# Substitutions in a minibinder against a cyanobacterial 8-oxo-dGTP diphosphatase

Target, 8-oxo-dGTP diphosphatase from Cyanophyceae (possibly a single domain): MHKIQGCVIILFNSDNKILLVLRDNKESIPFPNSWNLLGGFIEKGESPEECIRREIREEIEIELGNIKFFQKYTVYDREHYIFWKQINLDLTQVKLNEGQRLAYFSKDELEKYQLAFQCNKILNDFFSLVL

Starting minibinder, 86 residues: QPDFDLDLEEMLEYLEELVEETGDPLLAELYRLFSKGVKSGDPEEAFAVIKAFYFEHVDDASMEEQSVVTIALRALRDEIEEERAQ

Here is the predicted structure of the unmutated complex.
Amino acid sequence: MHKIQGCVIILFNSDNKILLVLRDNKESIPFPNSWNLLGGFIEKGESPEECIRREIREEIEIELGNIKFFQKYTVYDREHYIFWKQINLDLTQVKLNEGQRLAYFSKDELEKYQLAFQCNKILNDFFSLVL
Amino acid sequence: QPDFDLDLEEMLEYLEELVEETGDPLLAELYRLFSKGVKSGDPEEAFAVIKAFYFEHVDDASMEEQSVVTIALRALRDEIEEERAQ
């Protein structure tokens, strides 16, 4: 069975707040109007690193420099490659081309939200293992 | 990977097999550090040592190597949490 492959990136600032995007409020997509990590689906012939660089360029028009790899998560027929980078973005200057808006979330704030997909598990692991 | 939940003995076996199969010097050092940590009986100290190891190599390790290090960290985290619940 061919697995659906995606990539996401945990971008966090010097205060350890995580950058999330509020998904469009469309009935045609999974987890509409929910907070999600930036990323998307890996295209044919594309590496996970190429994918995340393309997605970030498309979604917020930023060229990522050095990025780190955390882990691959698998749920059912989906695989997600999880990258991370510490970066301080001024959200008043960032262009958002997909989704409703960007926001930074602290660890405590994240515990109050049901995030899209398995983002809560991914972020809980990231905080406990890496940060 | 996240669905790869190993206890400490399973993680030791996994590392031993990986090192034998690959001869990977980064994984051999991880195995040495992890073995020392398990033998000491102090998983909190072992976690701190392996976390420092993760950051030492985060810019030059492959995705496969980094994944093994984070699986080791997860095993130690879960052991710490299990001990605190007792």

The target site combines strand residues, including K68 to Q71 and W84, with a helical stretch from D125 to V130 and the terminal L131. The binder meets it mainly through helices 3 and 4 and the loop between them. All structures and effects on binding here are computed from models, and none is measured.

## 1. R77E

Binder R77, in helix 4, forms a salt bridge with target D125, hydrogen-bonds to S128 and rests against L129. The R77E variant is predicted to bind less tightly than the starting design. Glutamate keeps the S128 and L129 contacts but loses the salt bridge, and a negative charge near D125 is probably unwelcome.

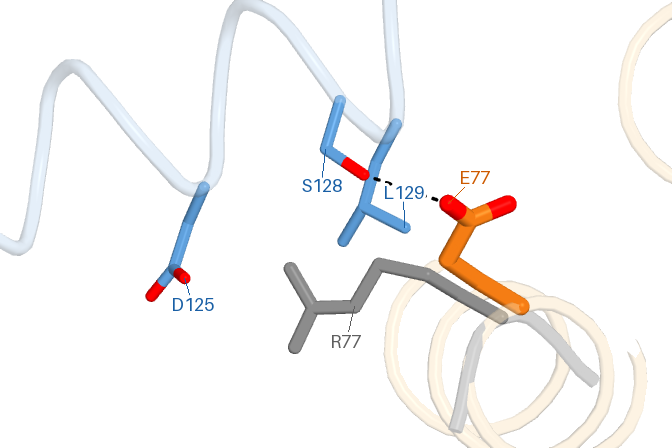
R77E beside target D125, S128 and L129, with the old side chain gray, the new one orange and target residues blue. These views use one predicted model apiece and draw its polar contacts as dashes; the text goes by what most predictions agree on, which may be fewer bonds.

## 2. L73F

Binder L73, in helix 4, only grazes target L129. With L73F, predicted affinity decreases. The ring does settle against L129, but binder K51 loses contacts with target V130 and L131, and binder Y54 stops packing against target W84. The extra bulk may displace helix 3.

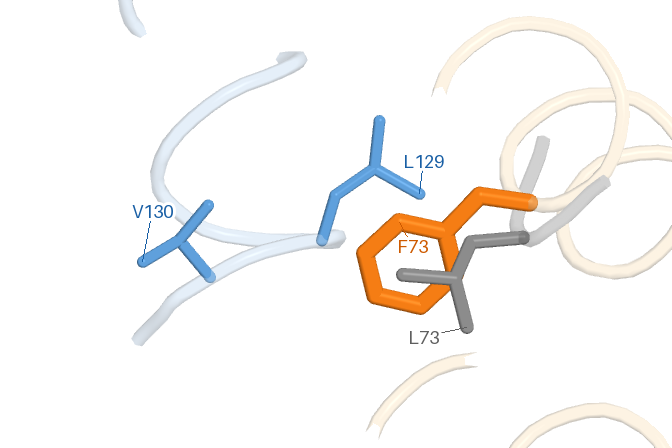
L73F with target L129 and V130.

## 3. D3E and F55L

Binder D3, in the N-terminal loop, brushes target T74, while F55 in helix 3 lies against target W84 and V130. Set against the best design so far, still the starting one, this variant has equivalent predicted binding and is not kept. E3 stays peripheral, and L55 retains W84 but not V130. Binder V58 gains contact with W84, perhaps offsetting the loss.

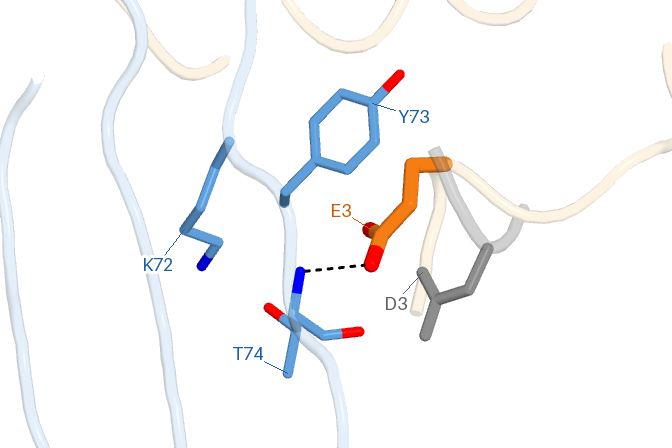
D3E with target K72, Y73 and T74.

## 4. D3W and F47Y

D3 changes again, along with binder F47, which sits in helix 3 against target L129. Think of this pair as a large downgrade to predicted binding. W3 reaches target Y73, I122 and D125, and Y47 trades its packing for hydrogen bonds to the backbone of target S128 and L129. Binder K51, Y54 and Q66 all lose contacts, suggesting that the new interactions disturb existing ones. Either substitution could be responsible.

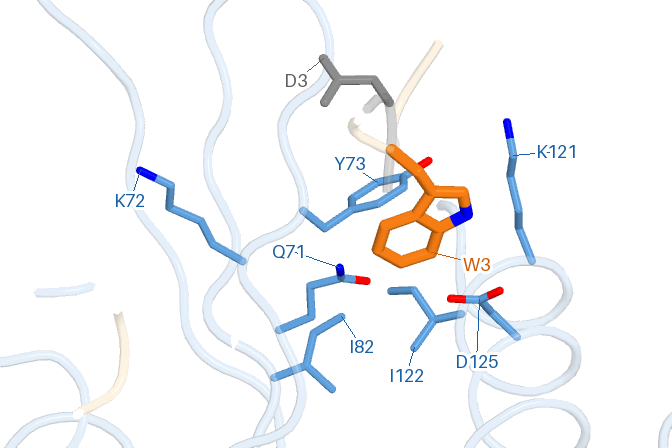
D3W among target residues including Y73, I122 and D125.

## 5. F47M and L73P

Binder F47 and L73 both face target L129, the latter loosely. This variant is predicted to bind far less tightly than the best design so far. The model cannot place it reliably on the target. Proline may well break helix 4, though the effect of methionine cannot be separated out.

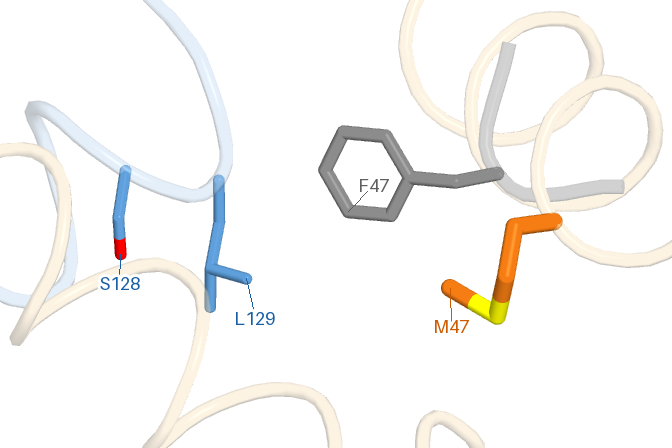
F47M laid onto the earlier design's pose, near target S128 and L129.

## 6. F4L

Binder F4, in the N-terminal loop, has no consistent contact with the target. With F4L, affinity is expected to increase, and the variant becomes the best design so far. L4 nestles against target Q71, while binder P2 leaves target Y73. The smaller side chain may fit this edge more easily, although the contacts explain little.

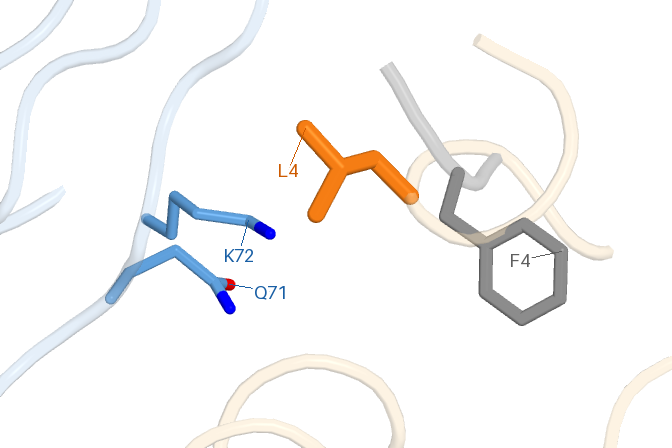
F4L with target Q71 and K72.

## 7. F47Y and R77Y

Binder F47 and R77 share target L129, and R77 also engages D125 and S128. Compared with the best design so far, modelled binding is far worse. Y77 lies against S128 and L129 but cannot form the salt bridge, and Y47 again exchanges packing for backbone hydrogen bonds. Both changes plausibly cost something.

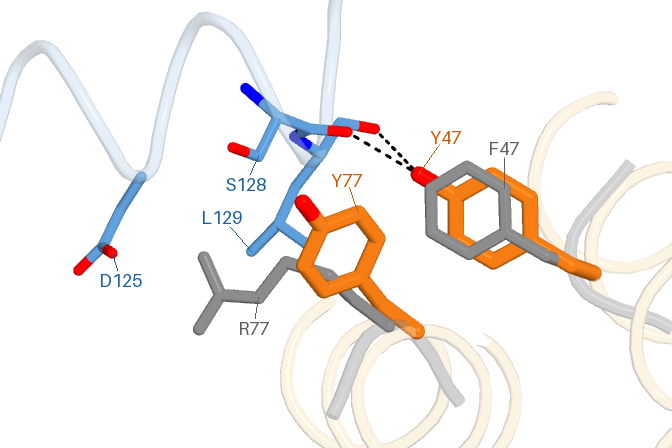
R77Y and F47Y with target D125, S128 and L129.

## 8. F55Y and R77A

Binder F55 covers target W84 and V130, and binder R77 pairs with target D125. The two substitutions amount to a major downgrade in predicted binding, and no dependable complex emerges. Alanine cannot reproduce the arginine's polar contacts, which may be explanation enough. The tyrosine's share is unknown.

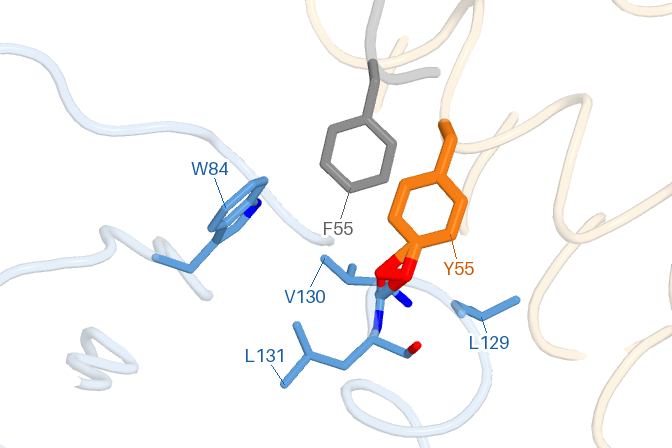
F55Y with target W84, L129, V130 and L131.

## 9. D59W and M63Y

Binder D59, in the loop between helices 3 and 4, hydrogen-bonds to target N66 and forms a salt bridge with K68. Binder M63, in helix 4, touches target P48, F69 and F83. This variant is predicted to bind much more weakly than the best design so far. Its position on the target is uncertain. Lost charge pairing or crowding by the rings could be the cause.

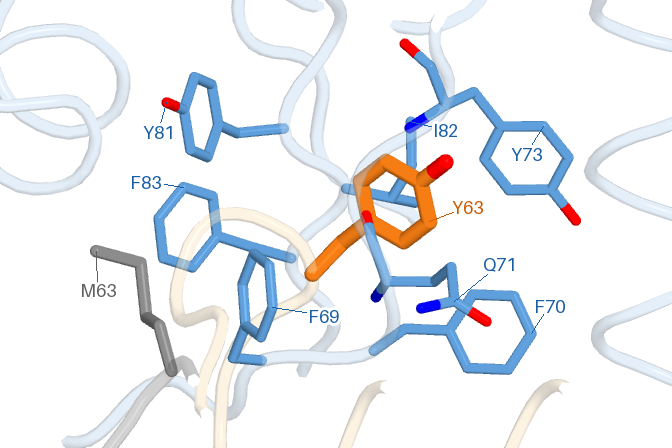
M63Y laid onto the earlier design's pose, near target F69, Y81 and F83.

## 10. Y54I and F55R

Binder Y54 and F55, in helix 3, both lean on target W84 and V130. Y54 also hydrogen-bonds to W84 and the backbone of target F69. With these substitutions, predicted affinity falls sharply, and the model finds no convincing arrangement. Isoleucine lacks the tyrosine hydroxyl, and arginine brings charge to a largely nonpolar patch, so either may be harmful.

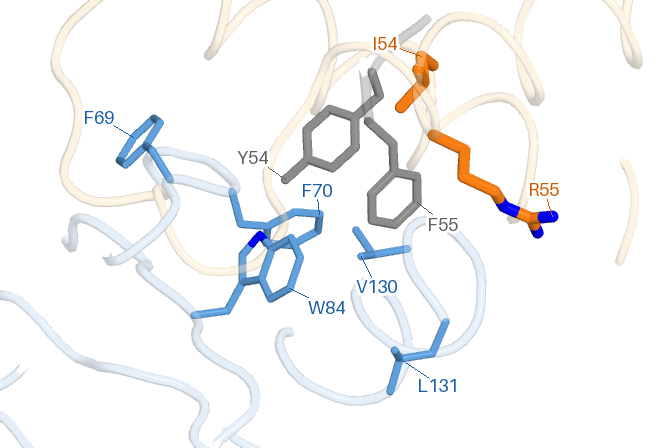
Y54I and F55R laid onto the earlier design's pose, near target F69, W84 and V130.

## 11. D59P

Binder D59, the partner of target N66 and K68, now changes alone. Against the best design so far, computed binding is far worse. P59 makes no lasting contact, and binder L4, Y54 and T70 lose interactions too. Proline removes the charge and may also reshape the loop.

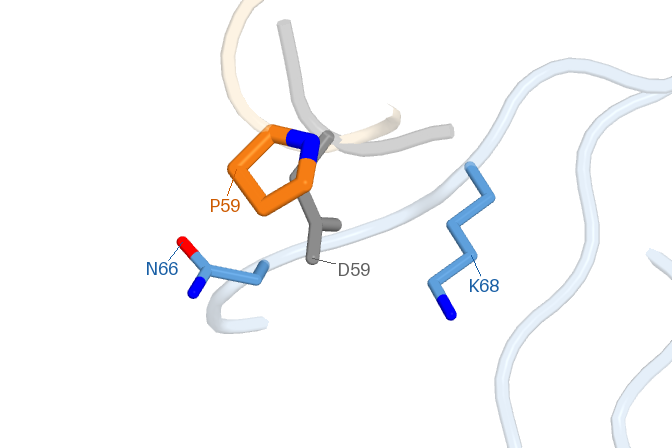
D59P with target N66 and K68.

## 12. D59Q

The same aspartate, paired with target N66 and K68, becomes glutamine. Think of D59Q as a steep downgrade to predicted binding. Q59 only skims K68, forming neither the salt bridge nor the N66 hydrogen bond. Since glutamine lacks proline's backbone constraint, the shared loss of a short acidic side chain probably explains both results.

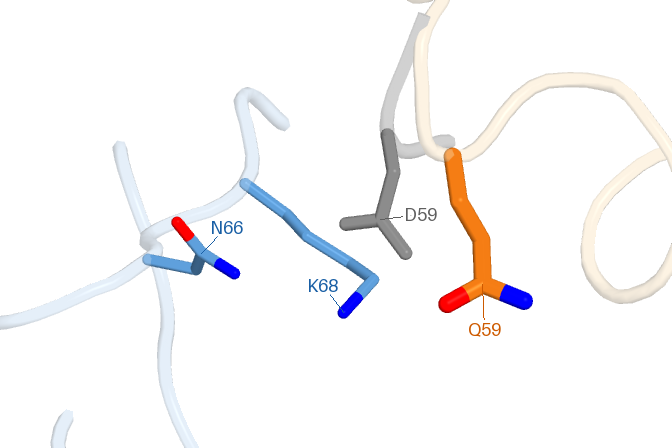
D59Q with target N66 and K68.

## 13. K51L

Binder K51, in helix 3, lies along target V130 and hydrogen-bonds to the backbone of V130 and L131. The K51L variant is predicted to bind far less tightly than the best design so far, and it has no trustworthy placement. Leucine can imitate lysine's hydrocarbon stem but not its amine, which probably secures the end of the target chain.

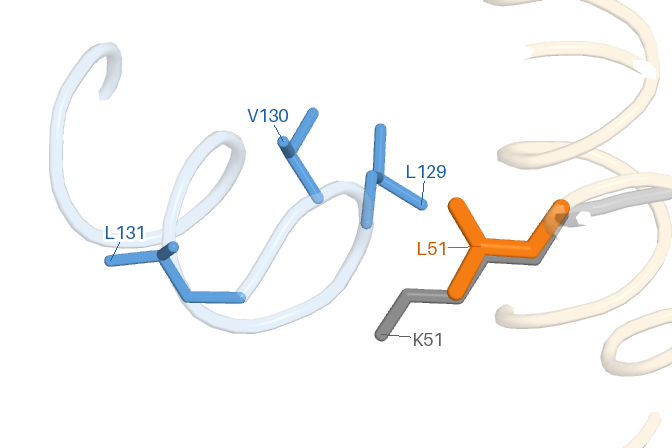
K51L laid onto the earlier design's pose, near target L129, V130 and L131.

## 14. F55H and T70I

Binder F55 contacts target W84 and V130. Binder T70, in helix 4, touches target F70 and hydrogen-bonds to its backbone and to Q71. With this pair, predicted affinity rises, and both substitutions are carried forward. H55 keeps a ring against W84 and hydrogen-bonds to the V130 backbone, while I70 makes nonpolar contact with target F70 and Q71. These gains seem to outweigh contacts lost by binder L4, K51 and Y54, but neither substitution can be credited alone.

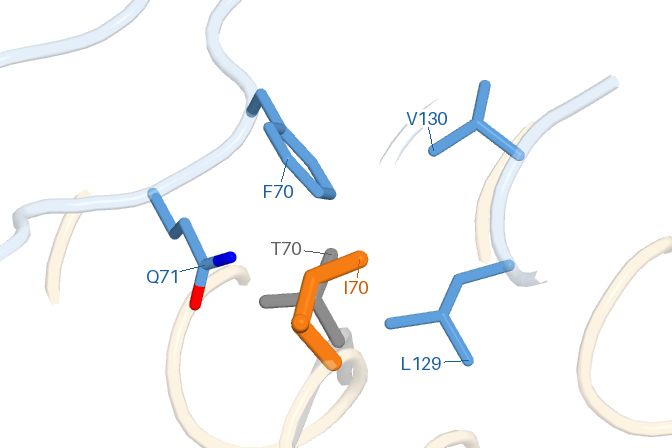
T70I with target F70, Q71, L129 and V130.

## 15. E56K and Q66A

Binder E56, in helix 3, has no regular target partner, and Q66, in helix 4, rests on target F69. Relative to the best design so far, predicted binding is better, so both substitutions stay. K56 also lacks a partner, A66 lightly touches target F69 and F70, and binder Y54 regains its packing against target W84. A smaller, helix-favoring residue may let the binder settle, or the charge reversal may help indirectly. The contacts do not decide between these.

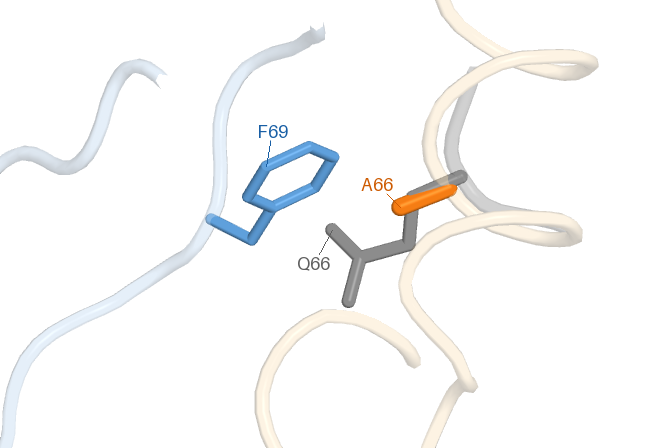
Q66A with target F69.

## 16. R74A

Binder R74, in helix 4, hydrogen-bonds to target Q71, forms a salt bridge with D125 and touches L129. Think of R74A as an upgrade to predicted binding, and it is kept. A74 retains only L129, but binder L4 now meets target Q71 and D125, and binder K51 gains packing against target L131. Removing the long side chain probably makes room for L4, while binder R77 still pairs with D125.

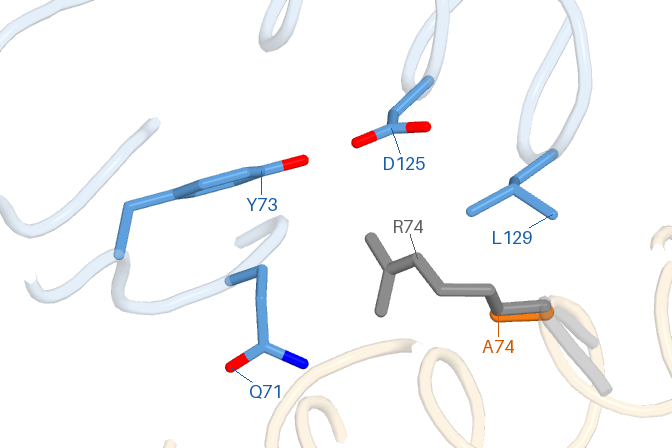
R74A with target Q71, Y73, D125 and L129.

## What this target wants from a binder

The best design overall carries F4L, F55H, E56K, Q66A, T70I and R74A. It is predicted to bind far better than the start, with a confidently modelled interface.

Final sequence: QPDLDLDLEEMLEYLEELVEETGDPLLAELYRLFSKGVKSGDPEEAFAVIKAFYHKHVDDASMEEASVVIIALAALRDEIEEERAQ

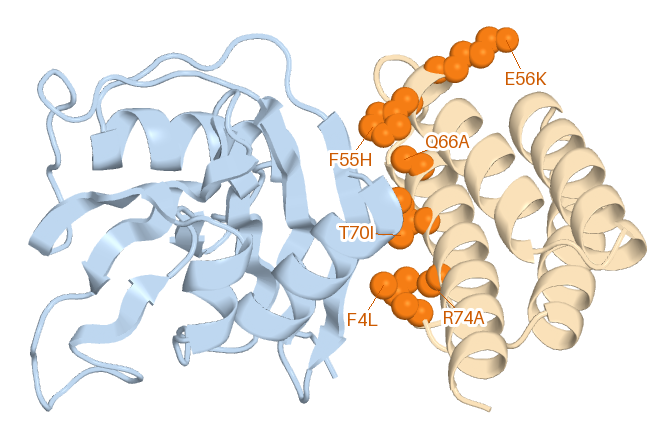
The final complex, with the target pale blue, the binder pale orange and side chains that differ from the start as orange spheres.

The predictions favor keeping the binder's charged anchors: K51 at the target's C-terminal backbone, D59 at target N66 and K68, and R77 at target D125. Each loses predicted affinity when replaced alone. The salt bridge from binder R74, by contrast, appears dispensable.

Between the anchors, the favored design covers the target's nonpolar surface. Binder F47 meets target L129, Y54 and H55 meet W84 and V130, M63 meets F69 and F83, and I70 meets F70. These preferences are less certain because the positions only changed in pairs. The predictions also favor leucine at binder position 4 and alanine at 74, and more tentatively alanine at 66.

They argue against neutralizing or reversing the anchors, against phenylalanine at binder position 73 and, with less certainty, against tyrosine at 47 or proline within helix 4. An added contact seems to help only when the surrounding interface can accommodate it.